# Notes on a Minibinder for a Molybdate-Binding Protein

The chemical problem at this site was a mixed one: greasy, partly aromatic patches sat among side chains that wanted hydrogen bonds, so a binder had to satisfy both. The target was the molybdate ABC transporter substrate-binding protein from Pseudomonadota, which captures molybdate for uptake into the cell. The binder was a 63-residue minibinder.

Target sequence: MLNRRSFGVGIAAALFAFGTLAGPAMAATARVAVAANFTAAAKEIGTAFQKQSGDTIDFSFGSTGQLYNQISNGAPFDVFLAADTKRPKMALDQGYAVKGTDFTYAIGQIVLYSTDADLVKGKQTLTKADFDKIAIANPKTAPYGTAAVQAMKAMGVYASLKPKVVQGNNIAQTFQFVESGNAALGFVAFSEVAQSEKGSRWVVPSDTYDPIRQNAVILKNGKGNAVAKAFVDFLKGPQAARIIKKYGYATAKGN

Starting binder sequence: MEWTSYEKPDYHMEMPYIGDTLFVFIYRKKNGILTQLVYRIFPASEAEKMTPEELAEEALKSA

The predicted pose of the binder on its target:
Amino acid sequence: MLNRRSFGVGIAAALFAFGTLAGPAMAATARVAVAANFTAAAKEIGTAFQKQSGDTIDFSFGSTGQLYNQISNGAPFDVFLAADTKRPKMALDQGYAVKGTDFTYAIGQIVLYSTDADLVKGKQTLTKADFDKIAIANPKTAPYGTAAVQAMKAMGVYASLKPKVVQGNNIAQTFQFVESGNAALGFVAFSEVAQSEKGSRWVVPSDTYDPIRQNAVILKNGKGNAVAKAFVDFLKGPQAARIIKKYGYATAKGN
Amino acid sequence: MEWTSYEKPDYHMEMPYIGDTLFVFIYRKKNGILTQLVYRIFPASEAEKMTPEELAEEALKSA
Repeated sequence: MLNRRSFGVGIAAALFAFGTLAGPAMAATARVAVAANFTAAAKEIGTAFQKQSGDTIDFSFGSTGQLYNQISNGAPFDVFLAADTKRPKMALDQGYAVKGTDFTYAIGQIVLYSTDADLVKGKQTLTKADFDKIAIANPKTAPYGTAAVQAMKAMGVYASLKPKVVQGNNIAQTFQFVESGNAALGFVAFSEVAQSEKGSRWVVPSDTYDPIRQNAVILKNGKGNAVAKAFVDFLKGPQAARIIKKYGYATAKGN
Repeated sequence: MEWTSYEKPDYHMEMPYIGDTLFVFIYRKKNGILTQLVYRIFPASEAEKMTPEELAEEALKSA
């Protein structure tokens, strides 16, 4: 290779010298852990944020409990968008989060949903129990699963339905069990069906479960990340609020 | 059943059954972060003919 040594050395030296000004960090990013119910809203908010700022968000989705376990084990998330108030408070108490950065970004709702247009009629669907399997998210790690169990207990149907329950590890898996027809119906996030008229659904009465207050917090790894700070500011802003409302969340008045 | 990295070094896998259907959820595992890559559904009659590694490879091909 006649020219390899002279071109390689000269070109490589020039490229390295020029590249030391600022690396890929100039197009900075933030890693955001997001409770699975907020997947569609977060992706749309992230797209709007990128259009405004030119910065990107690297989202990871899971149940609130699973994401907290990853954070507590040192996963390098910059921001945590939980589906409860408990795990953000735990992150603050254990020193994983930046004090004073917690806030409520959304108030969630559960719905009873089926792809069968005739199956879900209301509470009577649960009392008749004329179905094989009903899907919920894991109540130990997913606040939407906790809410589903609370609602079934408040309606007096949990003991009878428990043998028919199948669990997803998060609310997105739960929705996939229902959407694929492998569970006849399930307790899913309203946000997962808010943009669709398909199937049948019943918005579960909010007085049957504890409010699903969804808190965000900046994690200690995100303290010096300007993209994380800007994303949180965007999340509090009017564009994000319109998207959050579109997906059927209540706004966090009184925060 | 969790075959996290046996078939692929950086993957975590979850394979719940619902009736006669197997779901295969595949996550990338990097720096303690799990990111769902793909899921695929298999009839149990087909899944029983396949190893966990073969199931993971089929699911990743369809991603």

No binding was measured; the structures and the effects described here all came from a structure prediction model.

On the target, Phe177, Val166, Pro76 and Phe77 offered nonpolar surface. Around them lay the amides Gln70, Gln173, Gln176, Asn169 and Asn182, with basic Arg31 and Lys133 nearby. The starting binder met this surface mainly with its strands. Its Phe23 and Phe25 lay against target Phe177, its Ile33 covered Pro76 and Phe77, and its Glu14, Thr21 and Tyr27 hydrogen-bonded to target amides.

## 1. Phe23 to Ile

The first mutant carried one swap, Phe23 to Ile, in strand 3 of the binder. Phe23 had rested against target Phe177, Ser180 and Asn182. The likely effect of Phe23 to Ile was that predicted binding got much weaker, so Phe23 stayed. The model gave no dependable placement for Ile23, and hence no new contacts to read. A plausible reason is that isoleucine, smaller and without a ring, could not replace the aromatic surface facing Phe177.

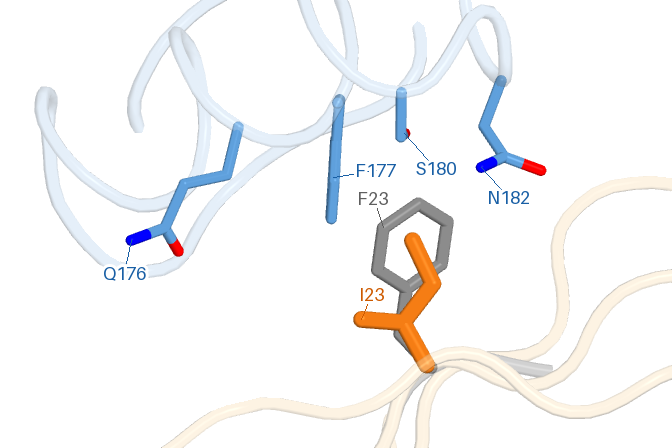
Close-up of Phe23 to Ile, with the old side chain in gray, the new one in orange and target residues Gln176, Phe177, Ser180 and Asn182 in blue. Dashes in these pictures mark polar contacts in a single prediction; the text follows the consensus of the predictions, so the two can differ.

## 2. Glu14 to Lys with Phe25 to Tyr

This mutant combined Glu14 to Lys in strand 2 with Phe25 to Tyr in strand 3. Glu14 had hydrogen-bonded to target Asn169 and Gln173, while Phe25 had covered Gln173 and Phe177. The effect of the pair on target engagement was a predicted reduction relative to the best design so far, and neither swap was kept. Neither new side chain was placed reliably. Lys14 reversed the charge at a hydrogen-bonding position, which may have hurt, but the pair could not be separated here.

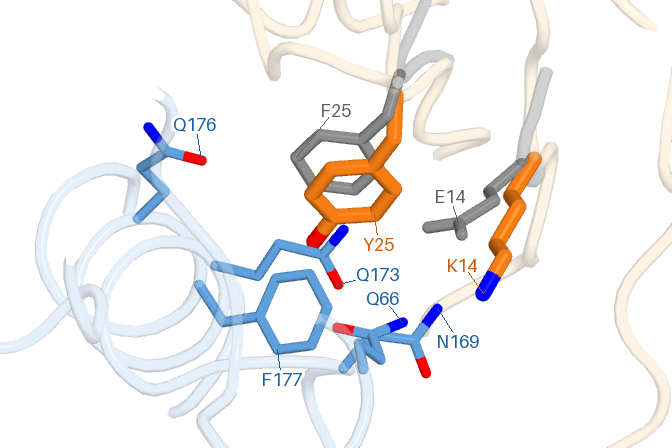
Close-up of Glu14 to Lys and Phe25 to Tyr, laid onto the earlier design's pose, with target residues Asn169, Gln173 and Phe177 among those drawn.

## 3. Phe25 to Leu with Ile33 to Leu

Two swaps went in together: Phe25 to Leu in strand 3 and Ile33 to Leu in strand 4. Phe25 had lain on target Gln173 and Phe177, and Ile33 on Pro76 and Phe77. Bearing both substitutions, the binder was predicted to bind the target far less strongly, and both were dropped. No trustworthy contacts emerged for either leucine. Loss of the ring at position 25 may have contributed. Ile33 to Leu was a subtle change of shape, and its share remained unknown.

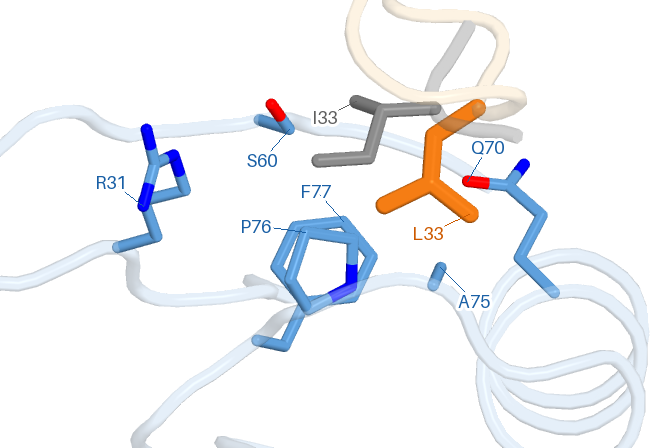
Close-up of Ile33 to Leu, laid onto the earlier design's pose, with target residues Gln70, Pro76 and Phe77 among those drawn.

## 4. Phe23 to Met with Tyr27 to Ala

The next mutant paired Phe23 to Met with Tyr27 to Ala, both in strand 3. Phe23 had touched target Phe177, Ser180 and Asn182; Tyr27 had hydrogen-bonded to Gln173. Adding the two swaps to the binder was expected to make binding much weaker, and the best design so far stood unchanged. Neither replacement settled into a credible position. Methionine is nonpolar but has no ring, and alanine cannot make the side-chain hydrogen bond of tyrosine, so either loss could have mattered.

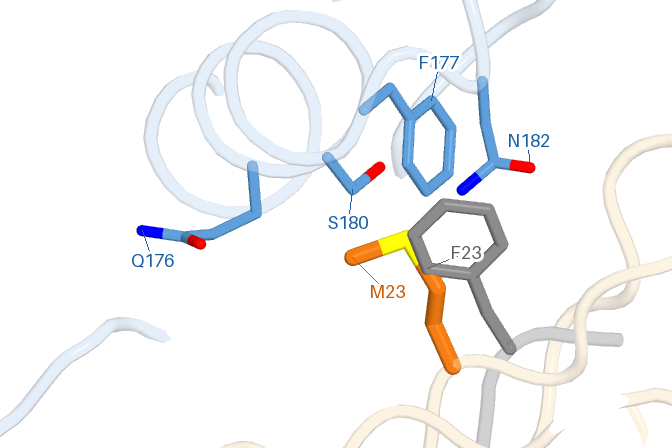
Close-up of Phe23 to Met, with target residues Gln176, Phe177, Ser180 and Asn182.

## 5. Ile18 to Val with Leu34 to Tyr

Here Ile18 to Val in strand 2 was joined by Leu34 to Tyr in strand 4. Ile18 had touched target Lys133, Val166, Phe177 and Asn182. Leu34 had covered Gln70 and hydrogen-bonded to it through the binder's backbone. Ile18 to Val and Leu34 to Tyr in the binder: likely a better binder than the best design so far, by the model's estimate. Both swaps were carried forward.

Val18 kept Val166, Phe177 and Asn182 but gave up Lys133. Tyr34 kept both the backbone hydrogen bond and the side-chain contact with Gln70. The larger, aromatic Tyr34 may have covered Gln70 better, though the pair did not show which swap helped.

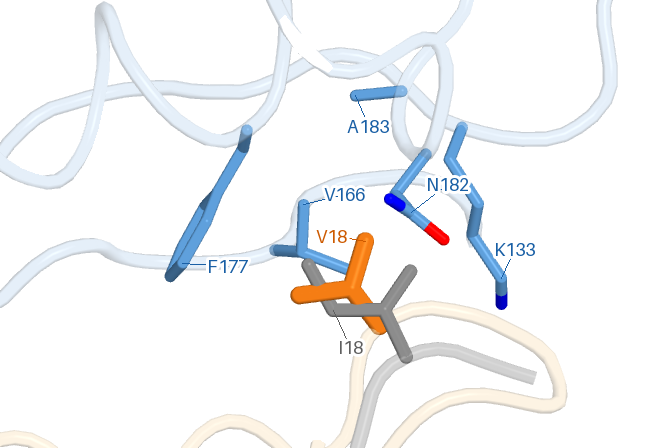
Close-up of Ile18 to Val, with target residues Lys133, Val166, Phe177, Asn182 and Ala183.

## 6. Phe25 to Tyr

Phe25 to Tyr was now made alone, on the design carrying Val18 and Tyr34. Phe25 had lain against target Gln173 and Phe177. Given this swap, the variant was expected to surpass the best design so far in binding the target, and Tyr25 was kept.

Tyr25 still covered Gln173 and gained a hydrogen bond to Gln176, while the contact with Phe177 dropped away. The likely reason is that tyrosine kept the ring and added a hydroxyl that suits an amide-rich surface. This also cast some suspicion on Lys14 in the earlier pair, although the rest of the binder had changed since then.

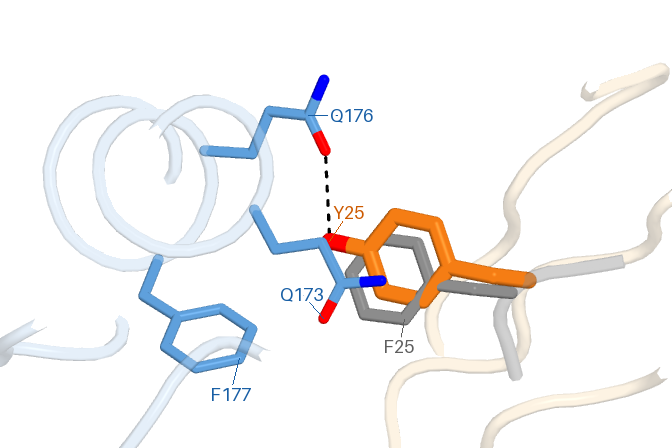
Close-up of Phe25 to Tyr, with target residues Gln173, Gln176 and Phe177.

## 7. Tyr25 to Arg

The swap was Tyr25 to Arg, at the same strand 3 position. Tyr25 had covered target Gln173 and hydrogen-bonded to Gln176. The likely effect of Tyr25 to Arg was that binding got far weaker in the model's view, so Tyr25 remained. Arg25 had no reliable placement. Arginine can form hydrogen bonds, but it is charged and lacks tyrosine's aromatic ring, which may be why it was a poor substitute.

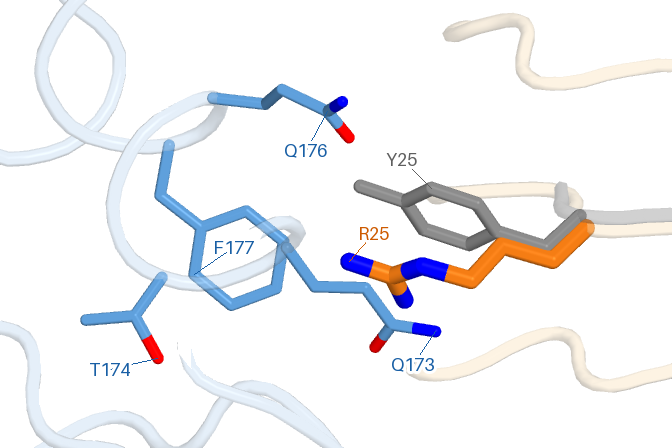
Close-up of Tyr25 to Arg, laid onto the earlier design's pose, with target residues Gln173, Thr174, Gln176 and Phe177.

## 8. Tyr34 to Glu

In this mutant Tyr34 became Glu, in strand 4. Tyr34 had covered target Gln70 and formed a backbone hydrogen bond to it. The effect of Tyr34 to Glu on target engagement was a predicted reduction relative to the best design so far, and the swap was not kept. Glu34 retained both kinds of contact with Gln70, so the contacts alone did not explain the result. Losing the aromatic ring while gaining a negative charge is one possible cause.

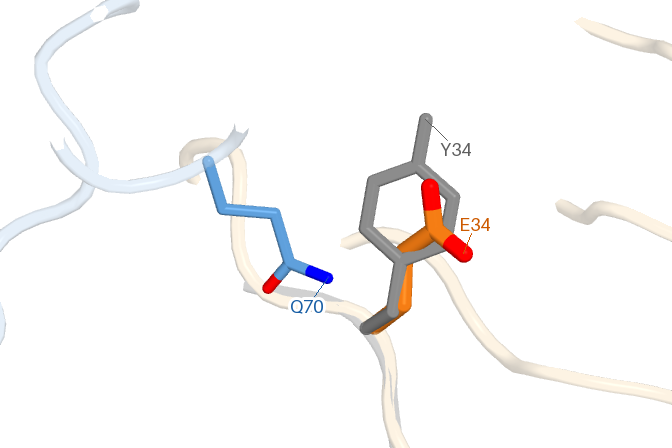
Close-up of Tyr34 to Glu, with target residue Gln70.

## 9. Leu60 to Ala

Leu60 to Ala lay in the binder's helix 2, where Leu60 had no steady contact with the target. Bearing this substitution, the binder was predicted to bind the target with about the same strength, and Leu60 was retained. Ala60 made no steady contact either. A trimmed side chain away from the interface would be expected to matter little to binding.

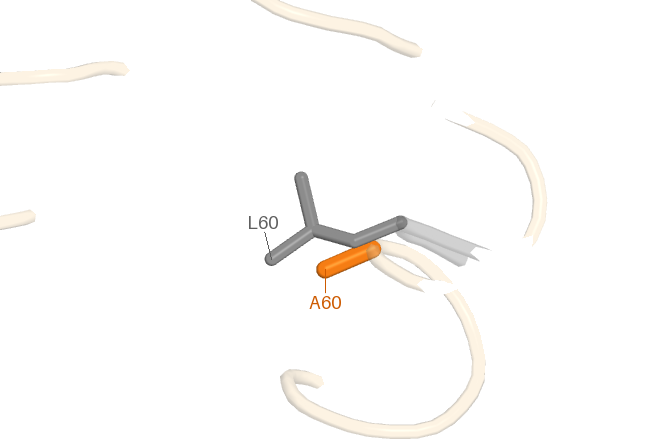
Close-up of Leu60 to Ala, where no target residue is close enough to be drawn.

## 10. Asn31 to Lys

Asn31 to Lys changed a binder loop that had rested on target Pro76. Adding it to the binder was expected to make binding no different, give or take, and Asn31 stayed. Lys31 still touched Pro76 but brought a positive charge close to the target's own Arg31. Elsewhere, a hydrogen bond from binder Glu14 to target Gln66 disappeared. The kept contact with Pro76 may have offset the unfavorable pairing of like charges.

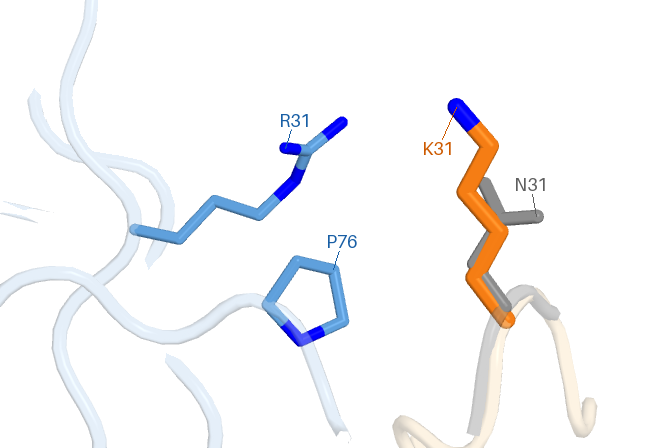
Close-up of Asn31 to Lys, with target residues Arg31 and Pro76.

## 11. Gly19 to Trp

Gly19 to Trp placed the largest natural side chain in a loop where glycine had only grazed target Lys133. Gly19 to Trp in the binder: likely a much poorer binder than the best design so far, according to the prediction. Gly19 was kept. Trp19 did find a new contact, lying against target Asp132, yet this brought no predicted benefit. The bulk of tryptophan may simply have been hard to accommodate in that loop.

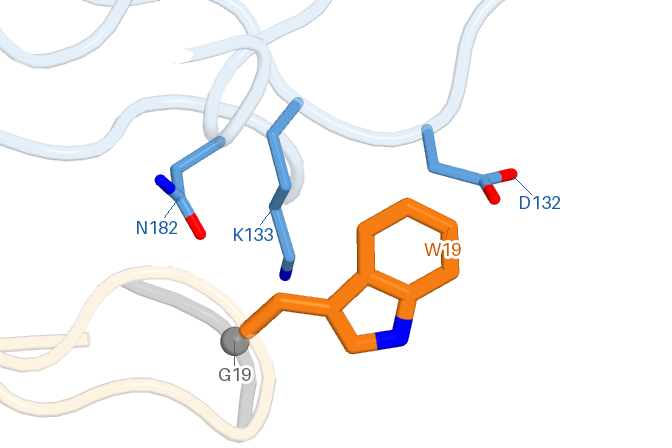
Close-up of Gly19 to Trp, with target residues Asp132, Lys133 and Asn182.

## 12. Asn31 to Arg

The loop position was revisited with Asn31 to Arg. Asn31 had again been resting on target Pro76. Given this swap, the variant was expected to roughly equal the best design so far in binding the target, and Asn31 remained. Arg31 of the binder kept the contact with Pro76 while sitting near Arg31 of the target. As with lysine, retained contact may have balanced the repulsion between like charges.

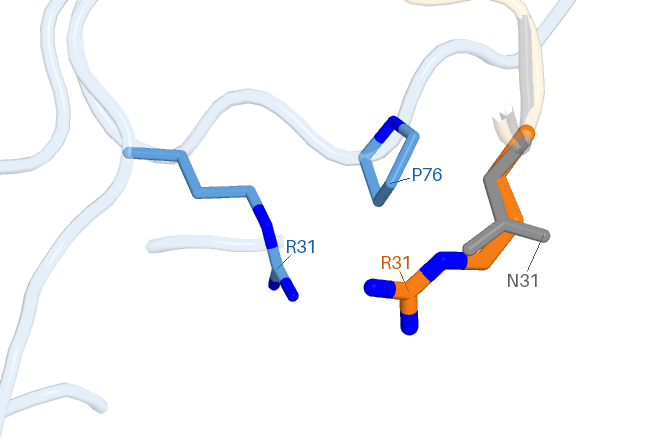
Close-up of Asn31 to Arg, with target residues Arg31 and Pro76.

## 13. Tyr39 to Arg

Tyr39 to Arg altered strand 4, where Tyr39 had lain against target Gln176. The likely effect of Tyr39 to Arg was that predicted binding got weaker, and Tyr39 was retained. Arg39 kept only a marginal touch on Gln176. The loss of tyrosine's broad aromatic surface probably accounts for the thinner contact.

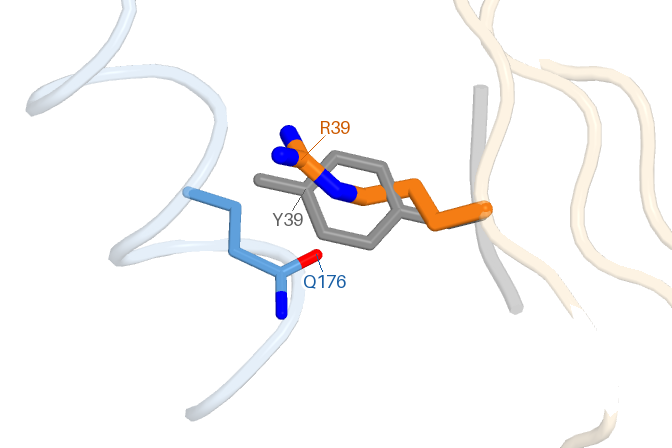
Close-up of Tyr39 to Arg, with target residue Gln176.

## 14. Pro16 to Val

Pro16 to Val changed strand 2, where Pro16 had touched target Phe177. The effect of Pro16 to Val on target engagement was a large predicted improvement relative to the best design so far, and Val16 was carried forward.

Val16 still lay on Phe177. The new contacts came from binder Trp3, whose side chain now hydrogen-bonded to the backbone of target Gln167 and rested on Phe177. Glu14 lost its hydrogen bond to Gln66 and its packing against Asn169. Valine suits a strand better than proline, which may have let the binder settle differently.

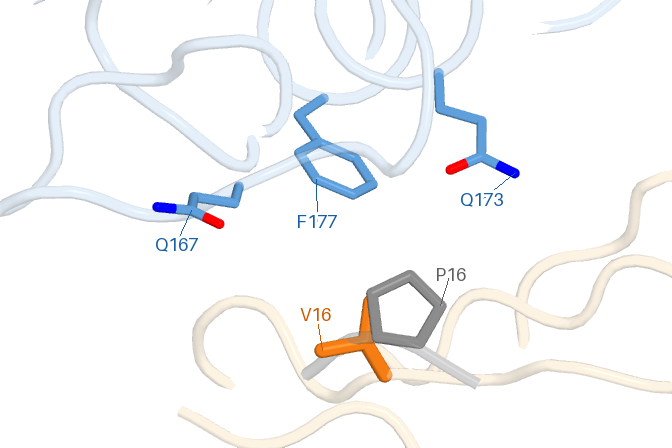
Close-up of Pro16 to Val, with target residues Gln167, Gln173 and Phe177.

## 15. Val18 to Ala with Tyr25 to His

This mutant joined Val18 to Ala in strand 2 with Tyr25 to His in strand 3. Val18 had touched target Val166, Phe177 and Asn182; Tyr25 had covered Gln173 and hydrogen-bonded to Gln176. Bearing both substitutions, the binder was predicted to bind the target far less strongly, and neither was kept. No firm contacts could be assigned to Ala18 or His25. Alanine offers less nonpolar surface than valine, a possible factor, but the two effects were not separated.

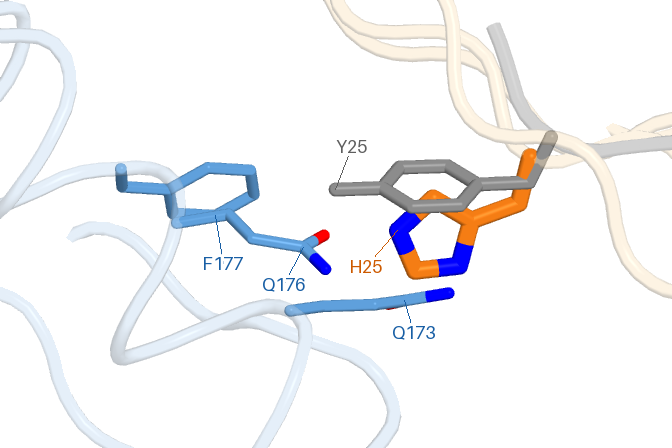
Close-up of Tyr25 to His, laid onto the earlier design's pose, with target residues Gln173, Gln176 and Phe177.

## 16. Trp3 to Phe with Tyr25 to Phe

Trp3 to Phe, in a loop near the binder's start, was combined with Tyr25 to Phe. Trp3 had hydrogen-bonded to the backbone of target Gln167 and covered Gly168, Asn169, Gln173 and Phe177. Tyr25 had covered Gln173 and hydrogen-bonded to Gln176. Adding both swaps was expected to make binding much weaker, so Trp3 and Tyr25 stayed.

Phe3 kept Gly168, Asn169 and Gln173 but lost Phe177 and the hydrogen bond. Phe25 touched Gln173 and Phe177 without bonding to Gln176. Phenylalanine cannot form either lost side-chain hydrogen bond, a likely shared weakness.

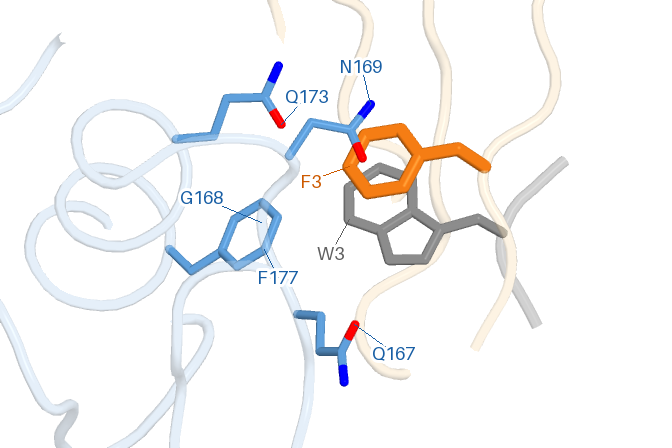
Close-up of Trp3 to Phe, with target residues Gln167, Gly168, Asn169, Gln173 and Phe177.

## 17. Glu14 to Gln with Tyr25 to Ala

Glu14 to Gln in strand 2 accompanied Tyr25 to Ala in strand 3. Glu14 had hydrogen-bonded to target Asn169 and Gln173, and Tyr25 had covered Gln173 and hydrogen-bonded to Gln176. Glu14 to Gln and Tyr25 to Ala in the binder: likely a far poorer binder than the best design so far, as modelled. Both swaps were rejected, and neither new side chain had a dependable position. Alanine removed both the ring and the hydroxyl at position 25, a plausible cause, while the part played by Gln14 stayed unclear.

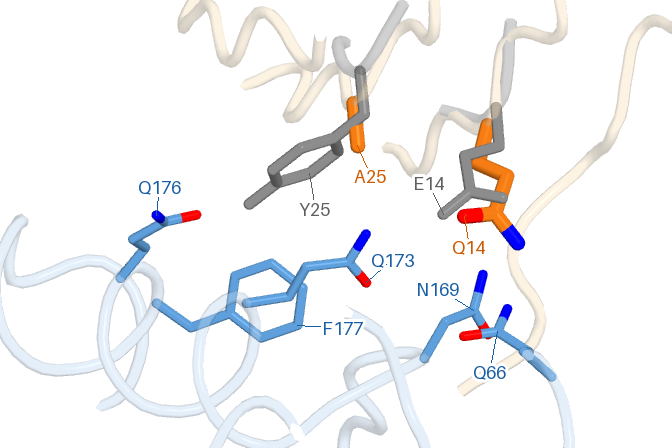
Close-up of Glu14 to Gln and Tyr25 to Ala, laid onto the earlier design's pose, with target residues Asn169, Gln173 and Gln176 among those drawn.

## The final design

The best design overall was the one reached with Pro16 to Val. It differed from the start by Val16, Val18, Tyr25 and Tyr34, and was predicted to bind far better than the starting binder.

Final binder sequence: MEWTSYEKPDYHMEMVYVGDTLFVYIYRKKNGIYTQLVYRIFPASEAEKMTPEELAEEALKSA

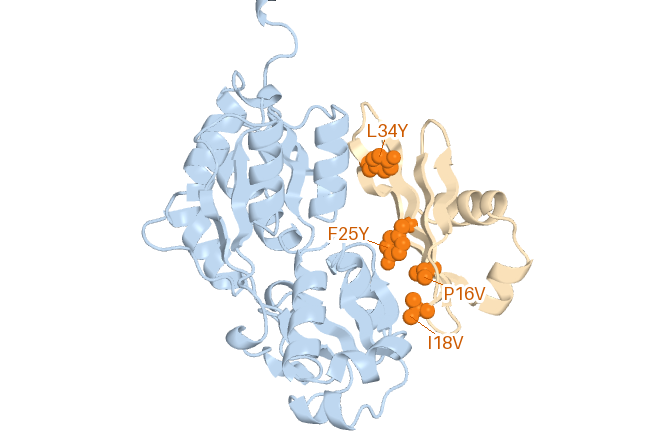
The whole final complex, with the target in pale blue, the binder in pale orange and the side chains that differ from the start shown as orange spheres.

## What this target wants from a binder

The predictions favored an aromatic and nonpolar face against target Phe177, bordered by side chains that hydrogen-bond to the nearby amides. At position 23, phenylalanine was preferred: isoleucine alone was much worse, and methionine failed in a pair. At position 25, tyrosine was favored over phenylalanine, and arginine was poor. Leucine, histidine and alanine also failed there, but only alongside other swaps.

Valine was the favored choice at position 16. At position 18 it worked well, though its own benefit was never isolated. Trp3 appeared valuable for reaching both the backbone of Gln167 and the ring of Phe177, but its only replacement was tested in a pair. Glu14 was best left as it was, with the same caution.

Tyrosine was favored over glutamate at position 34 and over arginine at position 39, where it covered target glutamines. Position 31 tolerated lysine or arginine without gain, and position 60 tolerated alanine. The predictions advised against tryptophan at position 19, and against trading the central aromatic residues for charged or smaller ones.